Design review of a minibinder against a spider CD80-like protein

Target, a CD80-like immunoglobulin C2-set domain-containing protein from Araneidae (possibly one domain of it): MTVFVPAQTMDVKFDTTPNKLNVSCEATGLFPRPKLKLYRLLLKERTPAIVKDASIAISNSRDTYNTSLYKTFEHDELSIPGTTGFECVVEIPGTNYQRRKRVAYYADVTNSEDHQASRNLNFILFVSTALCILHRNI

Starting binder, 77 residues: QNIKKAEFIEEIEFEGFKPKLFKAESNDPDIGYILIARQDDENDTTEVIFVGKEPPTEEQLKRAAEILKELLEIPNQ

Backbone model:
């Protein structure tokens, strides 16, 4: 067991435009140098899939590190069946420390009008917006 | 982006599942209610969020509970 400082805060945020979903993760106040990862959660396959080519930033302020991760998805990337949420993981290499946030949403309706593709897209967009606002206020 | 405010209404009890229901103010007419189910476990947080025009039905509550369970069962990497 090595000495380390766990994350003071950790947050996952979503922001949507008509054609894109922006996913960001933040973790603050860690020591030593942390590592931040983003996964897509694939419910039917019950596996997380690592998100590649995300933009990652890290800064050091005196005693601790802050890190953030940002990835933009096009709507057609997200309309692929099996993707329903995201998981952000921060870890401190050399320790067994991990902190994890999983966020997903779902709308399952038994109604006479089922626009599954459109509903799935809208649900993802709505959850992203709602999550961002609620996390900021709570 | 379209949710300006969310006002807590109640915590719903449904077969051991205790999500929180909020009334949303939004420019999007399809965003009226927000249902949030959250499970915290040490360093892990899992959330399932439903957004809809109407308050959630029993079927939607059941589905939200199933999704939360499925998320909790996905292996940690």
């Amino acid at each position: 067991m090595t000495v380390f400082v766990p994350a003071q805060t950790m947050d996952v945020k979503f922001d949507t435009t008509p054609n894109k979903l922006n996913v960001s993760c933040e973790a603050t106040g860690l020591f030593p140098r942390p590592k931040l990862k983003l996964y897509r959660l694939l419910l039917k396959e019950r596996t997380p899939a690592i998100v590649k080519d995300a933009s990652i930033a890290i800064s050091n302020s005196r005693d601790t590190y802050n890190t953030s991760l940002y990835k933009t998805f096009e709507h057609d990337e997200l309309s692929i069946p099996g993707t329903t949420g995201f998981e952000c993981v921060v870890e401190i290499p050399g320790t067994n420390y991990q902190r994890r946030k999983r966020v997903a949403y779902y709308a399952d309706v038994t109604n006479s009008e089922d626009h599954q593709a459109s509903r799935n897209l809208n649900f993802i967009l709505f959850v992203s917006t709602a999550l961002c606002i609620l996390h900021r206020n709570i | 982006q379209n949710i300006k405010k969310a006002e807590f209404i109640e915590e719903i009890e449904f077969e051991g599942f205790k999500p929180k229901l909020f009334k949303a103010e939004s420019n999007d007419p399809d965003i009226g209610y927000i249902l949030i189910a959250r499970q915290d476990d040490e360093n892990d947080t899992t959330e399932v969020i439903f957004v809809g025009k109407e308050p959630p039905t029993e079927e939607q509550l059941k589905r939200a509970a199933e999704i939360l369970k499925e998320l909790l069962e996905i292996p940690n990497q």

The site centred on the target strand running from Q98 to D108. Binder strand 4 paired with it through backbone hydrogen bonds from T45, E47 and I49. Binder helix 1 lay against target Y106 and A104, and the binder's tail reached a patch formed by target Y39, L41, R46, P48 and R102. All structures and binding effects here were computed from models rather than measured. Each candidate was built on, and compared with, the best design so far, called the baseline.

Candidate 1. F50Q changed a strand 4 residue that packed against target Y106 and A107. The change was predicted to reduce affinity sharply, and the baseline stayed. No reliable bound arrangement emerged. Glutamine is polar and flexible, and probably could not replace the broad nonpolar face of the ring.

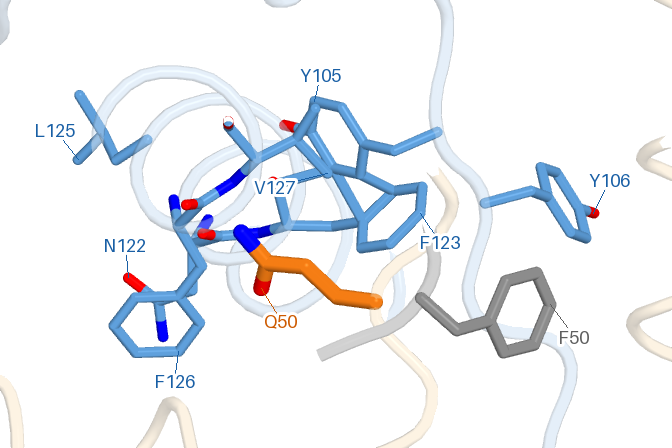
F50Q overlaid on the earlier pose near target Y105, Y106 and F123, with the old side chain gray, the new one orange and target residues blue. Each close-up shows one of several predicted models, with close polar atoms joined by dashes; the discussion ignores those that don't recur across predictions.

Candidate 2. I3T changed a loop residue near the binder's N-terminus that had no lasting contact with the target. With it, the binder's hold was expected to loosen greatly, and it was dropped. The complex could not be modelled with confidence, a result the contacts did not explain.

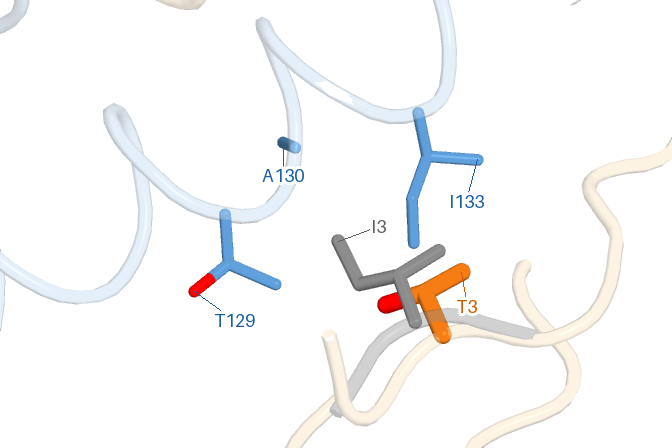
I3T overlaid on the earlier pose near target T129, A130 and I133.

Candidate 3. T46Y/E70T changed a strand 4 residue resting on target R102 and a helix 1 residue that grazed target L43. This binder was predicted to bind more tightly and became the baseline. Binder Y46 still lay on R102, while T70 packed against target L43 and R46. The binder shifted: its V51 gained backbone hydrogen bonds to target Y106 and D108, its D44 bonded to the backbone of target R100, and its L71 left target L43. Tyrosine can stack against arginine, and the longer strand pairing may have helped, but neither change was tested alone.

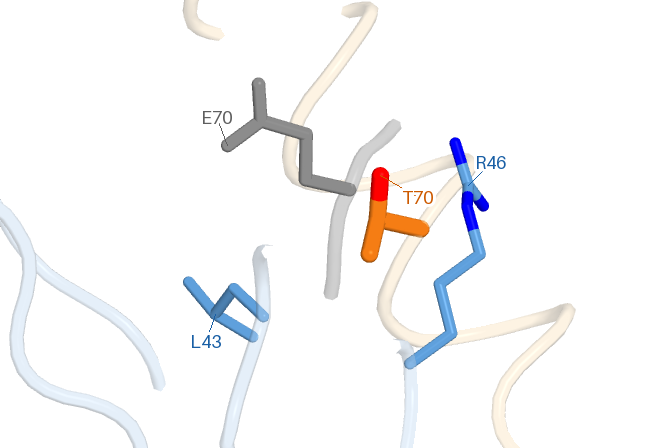
E70T beside target L43 and R46.

Candidate 4. R38Q/V51P changed a strand 3 residue that brushed target H135 and the valine whose backbone paired with target Y106 and D108. Predicted affinity was lower than the baseline's, so neither was kept. Binder P51 touched target Y105 but lost the backbone bonds, and in the shifted pose binder N43 left target Q98 and R99. Proline has no amide hydrogen to donate, which made it the likelier cause, although R38Q was not tested separately.

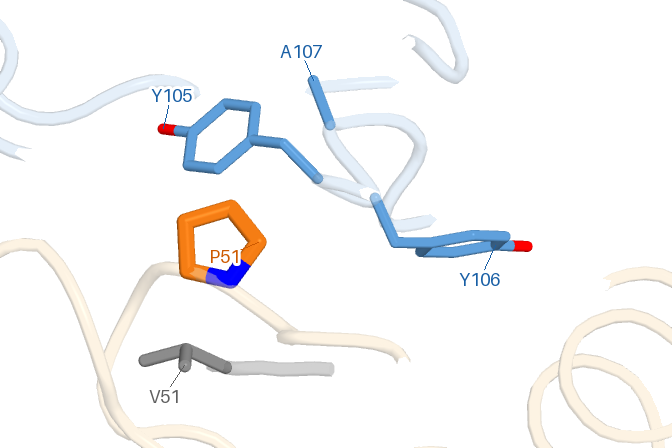
V51P near target Y105, Y106 and A107, with the old binder overlaid on the new pose.

Candidate 5. I74M changed a tail residue that packed against target L41, R46, P48 and R102. The models marked it as affinity-enhancing, and it joined the baseline. Methionine kept those contacts and the backbone bond to R102, and also reached target L43 and T47, while binder T70 gave up L43. A longer, unbranched side chain probably fitted better across the leucines and the nonpolar stems of the arginines.

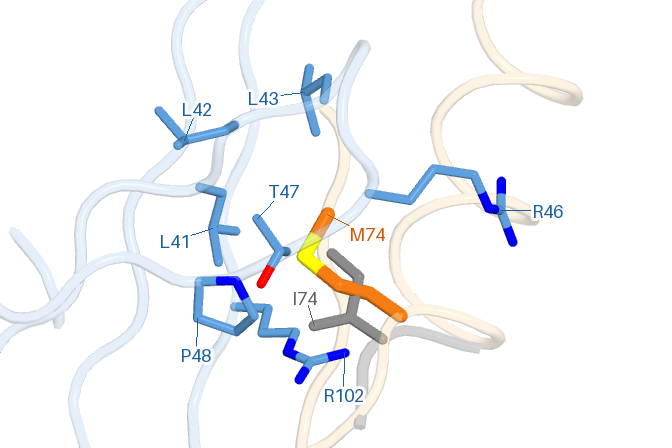
I74M among target L41, L43, R46, T47, P48 and R102.

Candidate 6. Y46D replaced the binder tyrosine lying on target R102. The modelled hold on the target became far looser, and the baseline stood. No dependable pose was found. Although aspartate could in principle pair with arginine, it offers little packing surface and favors strands less than tyrosine or threonine does, which may have mattered more than charge.

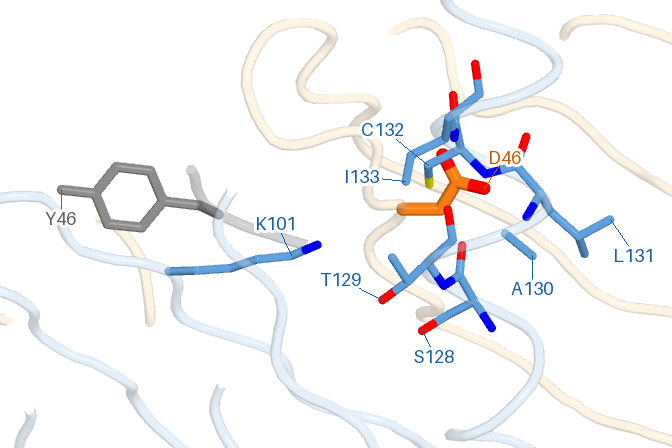
Y46D overlaid on the earlier pose near target K101, S128 and L131.

Candidate 7. G52F/L71M changed a strand 4 glycine at the fringe of target D108 and a helix 1 leucine packed against target R102 and A104. Much weaker binding was predicted, and both were discarded. F52 gained no real contact, and M71 kept A104 and its backbone bond but stopped packing on R102. The pose moved, breaking the salt bridge from binder E47 to target K101. Either added bulk at 52 or a poorer fit at 71 could have been responsible.

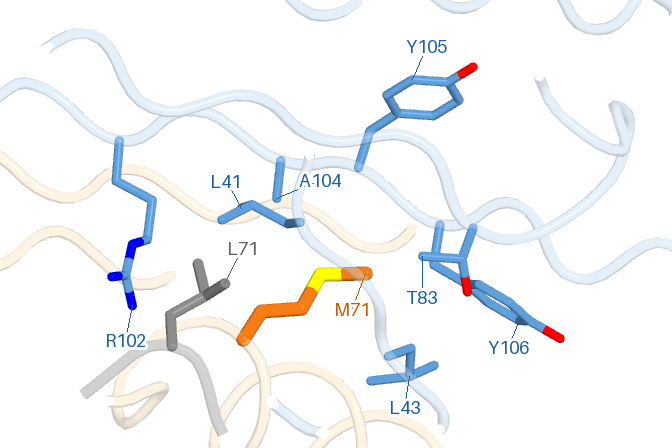
L71M near target L41, L43, R102 and A104.

Candidate 8. Q60F/I67V changed two helix 1 residues: the glutamine hydrogen-bonded to target D108, and the isoleucine packed against target T83 and Y106. The candidate fell below the baseline in predicted affinity and was set aside. F60 made no stable contact, V67 reached only T83, and binder R63 also came off Y106. Losing a polar bond and thinning the cover over Y106 were both plausible costs.

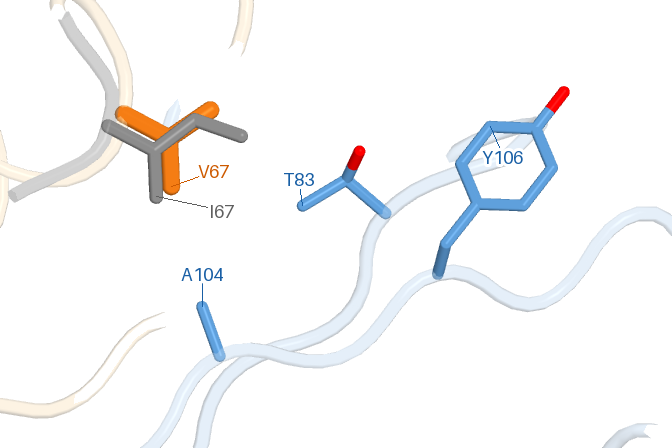
I67V beside target T83, A104 and Y106.

Candidate 9. E47M changed a strand 4 residue that formed a salt bridge with target K101 and backbone bonds with target R102 and A104. The prediction was essentially affinity-neutral, so the baseline kept glutamate. Methionine preserved the backbone bonds and packed against target V103 and L131, while binder F22 reached target L134. New hydrophobic contact apparently offset the lost charge pair.

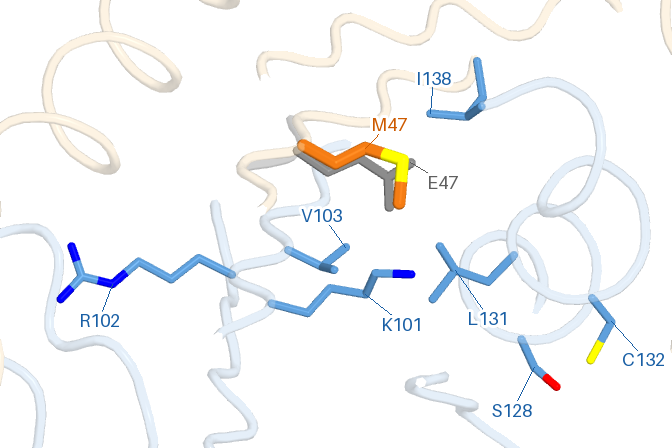
E47M near target K101, V103 and L131.

Candidate 10. R63K/M74I changed a helix 1 arginine lying on target Y106 and the methionine spanning the target patch around L41. With both present, the hold was expected to loosen, and neither was carried forward. K63 still packed against Y106, but I74 lost target L43 and T47, although binder T70 regained L43. This agreed with the preference for methionine in candidate 5, without excluding a cost from the lysine.

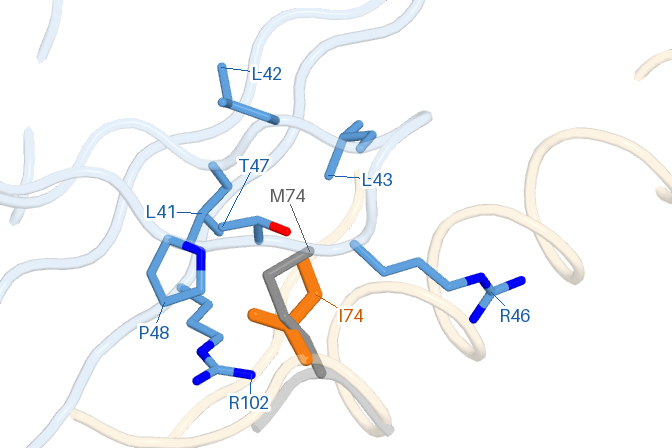
M74I among target L41, L43, R46, T47 and P48.

Candidate 11. N2L/E47N changed a loop residue that skimmed target F123 and the glutamate paired with target K101. The binder was predicted to bind less tightly, leaving the baseline in place. L2 packed against target F126, while N47 kept its backbone bonds and touched target V103. The pose shifted, and binder V51 lost its bond to target D108. Asparagine may have given up the salt bridge without supplying methionine's compensating reach to target L131.

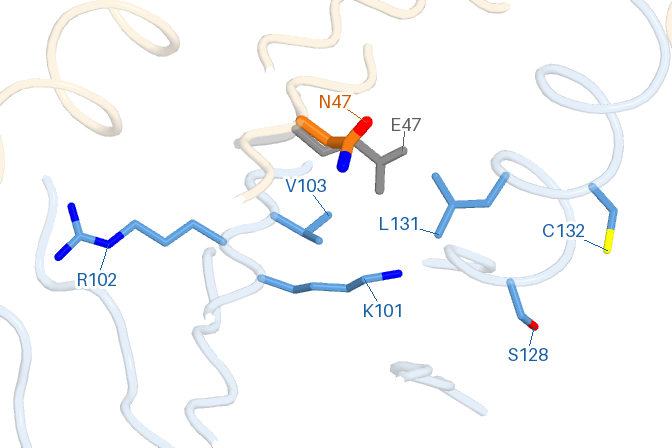
E47N near target K101, V103 and L131.

Candidate 12. F50M/V51T changed neighbors in strand 4: the phenylalanine on target Y106, and the valine that touched target I124 and paired with target Y106 and D108. Computed affinity was similar to the baseline's, and the pair was not adopted. M50 still packed against Y106, suggesting that another large nonpolar side chain could serve there. In a shifted pose, T51 packed against and hydrogen-bonded to target Y105 but lost I124 and the D108 bond. Gains and losses may have cancelled.

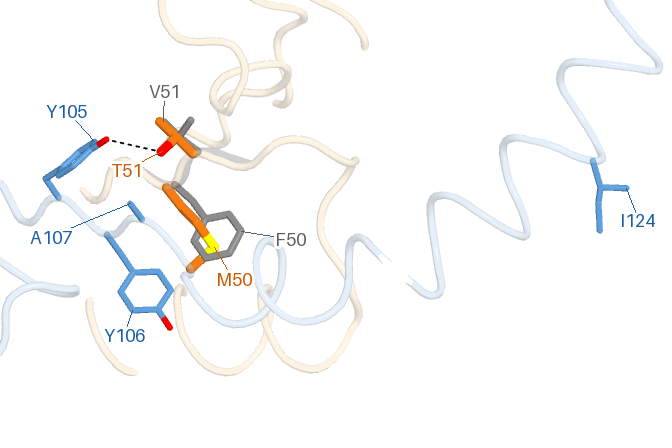
F50M/V51T near target Y105, Y106, A107 and I124.

Candidate 13. P19M/V51T changed a strand 2 proline with no regular target contact, along with the same valine. The pair was predicted to enhance affinity and became the baseline. M19 stayed clear of the target. The pose moved, and T51 again packed against and hydrogen-bonded to target Y105, this time keeping the backbone bonds to both Y106 and D108. Threonine retains valine's strand-friendly branching and adds a hydroxyl, a plausible benefit, though P19M could have contributed through the binder's fold.

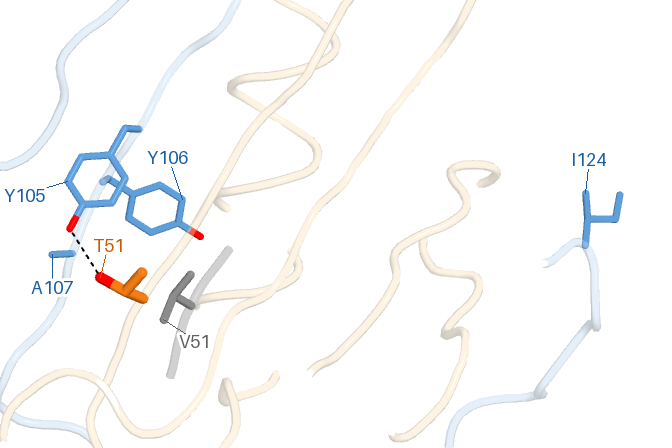
V51T near target Y105, Y106, A107 and I124.

Candidate 14. F50Q was tried on the new baseline, where the phenylalanine packed against target Y106, A107 and D108. The predicted hold loosened drastically, and phenylalanine stayed. As in candidate 1, the models settled on no convincing pose, so the intervening changes had evidently not relieved the need for nonpolar bulk here.

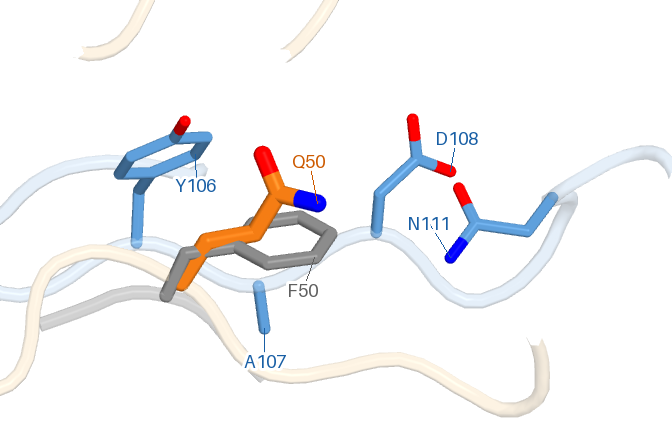
F50Q overlaid on the earlier pose near target Y106, A107 and D108.

Candidate 15. N2L/Q39V changed binder residues in the N-terminal loop and strand 3, neither in sustained contact with the target. Weaker binding was expected, and the baseline was retained. The new side chains made no lasting contact either, but the binder shifted, separating its V48, F50 and T51 from their packing on target Y106, D108 and Y105, respectively. The effect was presumably indirect.

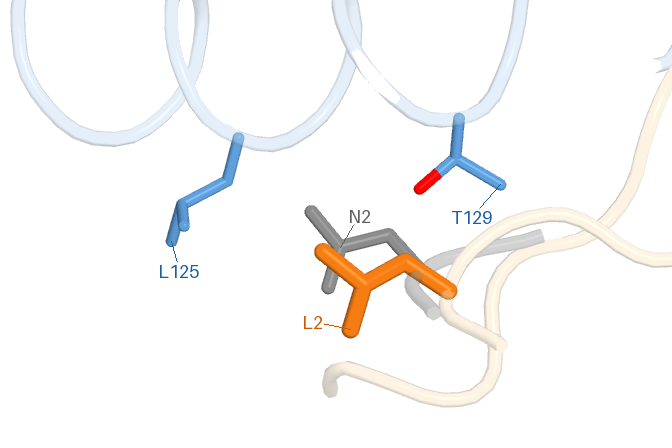
N2L near target L125 and T129, with the old binder overlaid on the new pose.

Candidate 16. F50Q/T70E changed the phenylalanine covering target Y106 to D108 and the threonine that packed against and hydrogen-bonded to target R46. Predicted affinity was far lower, and the candidate was dropped. It gave no trustworthy pose. F50Q alone had already done the same, so this said little about glutamate at 70, which the starting design had carried.

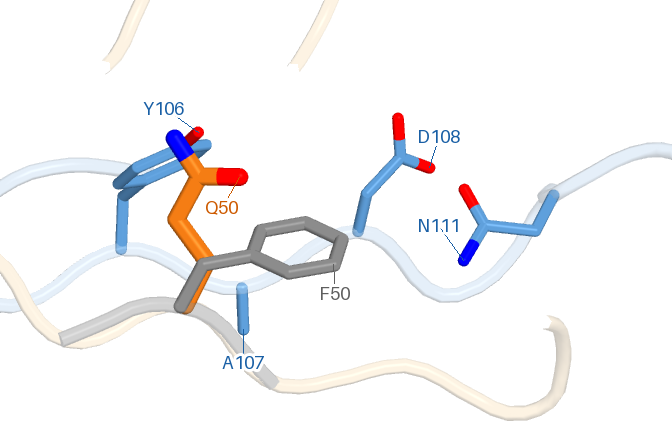
F50Q, from the F50Q/T70E candidate, overlaid on the earlier pose near target Y106, A107 and D108.

Candidate 17. Y46L/K53E changed the tyrosine on target R102 and a loop lysine that lightly contacted target D108. The models rated the pair strongly affinity-reducing, and it was not kept. The binder could not be placed with confidence. Leucine may have suited the strand less than tyrosine or threonine, or the new glutamate may have repelled D108.

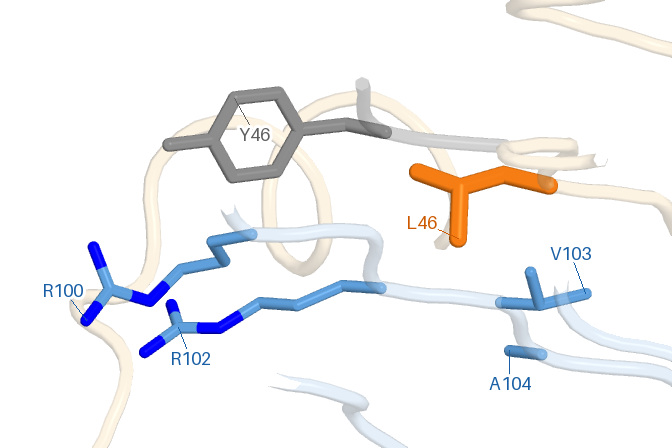
Y46L overlaid on the earlier pose near target R100, R102 and A104.

Candidate 18. E54F/M74L changed a loop glutamate with no persistent target contact and the methionine in the tail. With these, the hold was predicted to loosen, and the baseline remained. F54 found no partner, and L74 packed only against target L41 and R46. In the altered pose, binder T51 left target Y105 and binder R63 lost its hydrogen bond to target T83. Leucine probably lacked methionine's reach, though E54F may have shared the cost.

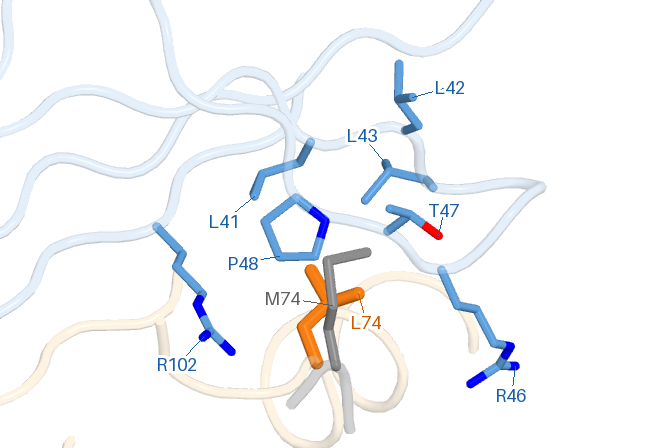
M74L among target L41, L43, R46, P48 and R102.

Candidate 19. N2L alone changed a loop residue that had no settled contact with the target. This binder was predicted to bind about as tightly as the baseline, which was kept. L2 stayed off the target, while binder I67 picked up target T83. That pointed to Q39V, alone or in combination, in candidate 15, and less directly to E47N in candidate 11, which had a different baseline.

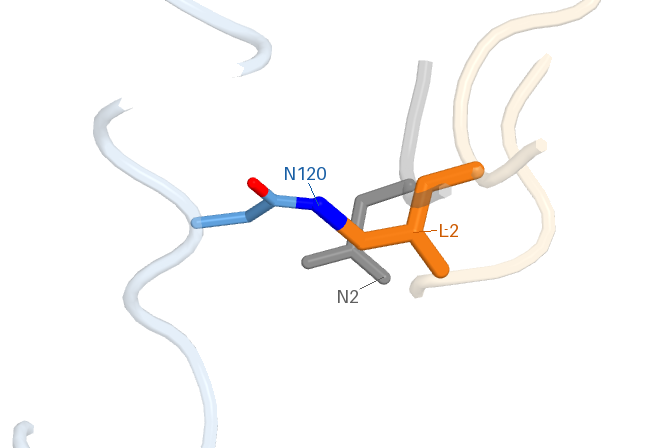
N2L near target N120.

The best design was candidate 13, carrying P19M/T46Y/V51T/E70T/I74M. Its interface was modelled with confidence, and its predicted binding was far better than that of the start.

Final binder: QNIKKAEFIEEIEFEGFKMKLFKAESNDPDIGYILIARQDDENDTYEVIFTGKEPPTEEQLKRAAEILKTLLEMPNQ

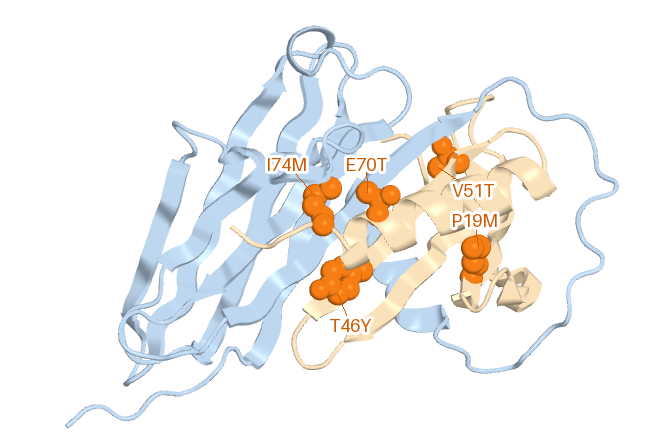
The final complex, with the target pale blue, the binder pale orange and side chains that differ from the start shown as orange spheres.

For this target, the predictions favored unbroken backbone pairing from binder positions 45, 47, 49 and 51 to target R100 through D108. Along that strand they favored a large nonpolar side chain at 50 against target Y106, preferably phenylalanine, and tyrosine at 46 against target R102. Position 47 accepted either glutamate for target K101 or methionine for target V103 and L131. Threonine at 51 could hydrogen-bond to target Y105.

Beyond the strand, the clearest modelled gain was methionine at binder 74, spread over target L41, L43, R46, T47, P48 and R102. The favored helix kept Q60 bonded to target D108, R63 and I67 on target Y106, T70 on target R46, and L71 on target R102 and A104. Y46, T51, T70 and M19 all arrived in pairs, so their individual worth remained uncertain.

The predictions argued most directly against glutamine at binder 50, aspartate at 46 and threonine at 3. With less certainty, they disfavored proline at 51, asparagine at 47, branched side chains at 74 and shortening I67. Changes away from the interface were not automatically harmless in the models, and adding hydrophobic residues at 2, 39, 52, 54 or 60 brought no predicted gain in any candidate tried.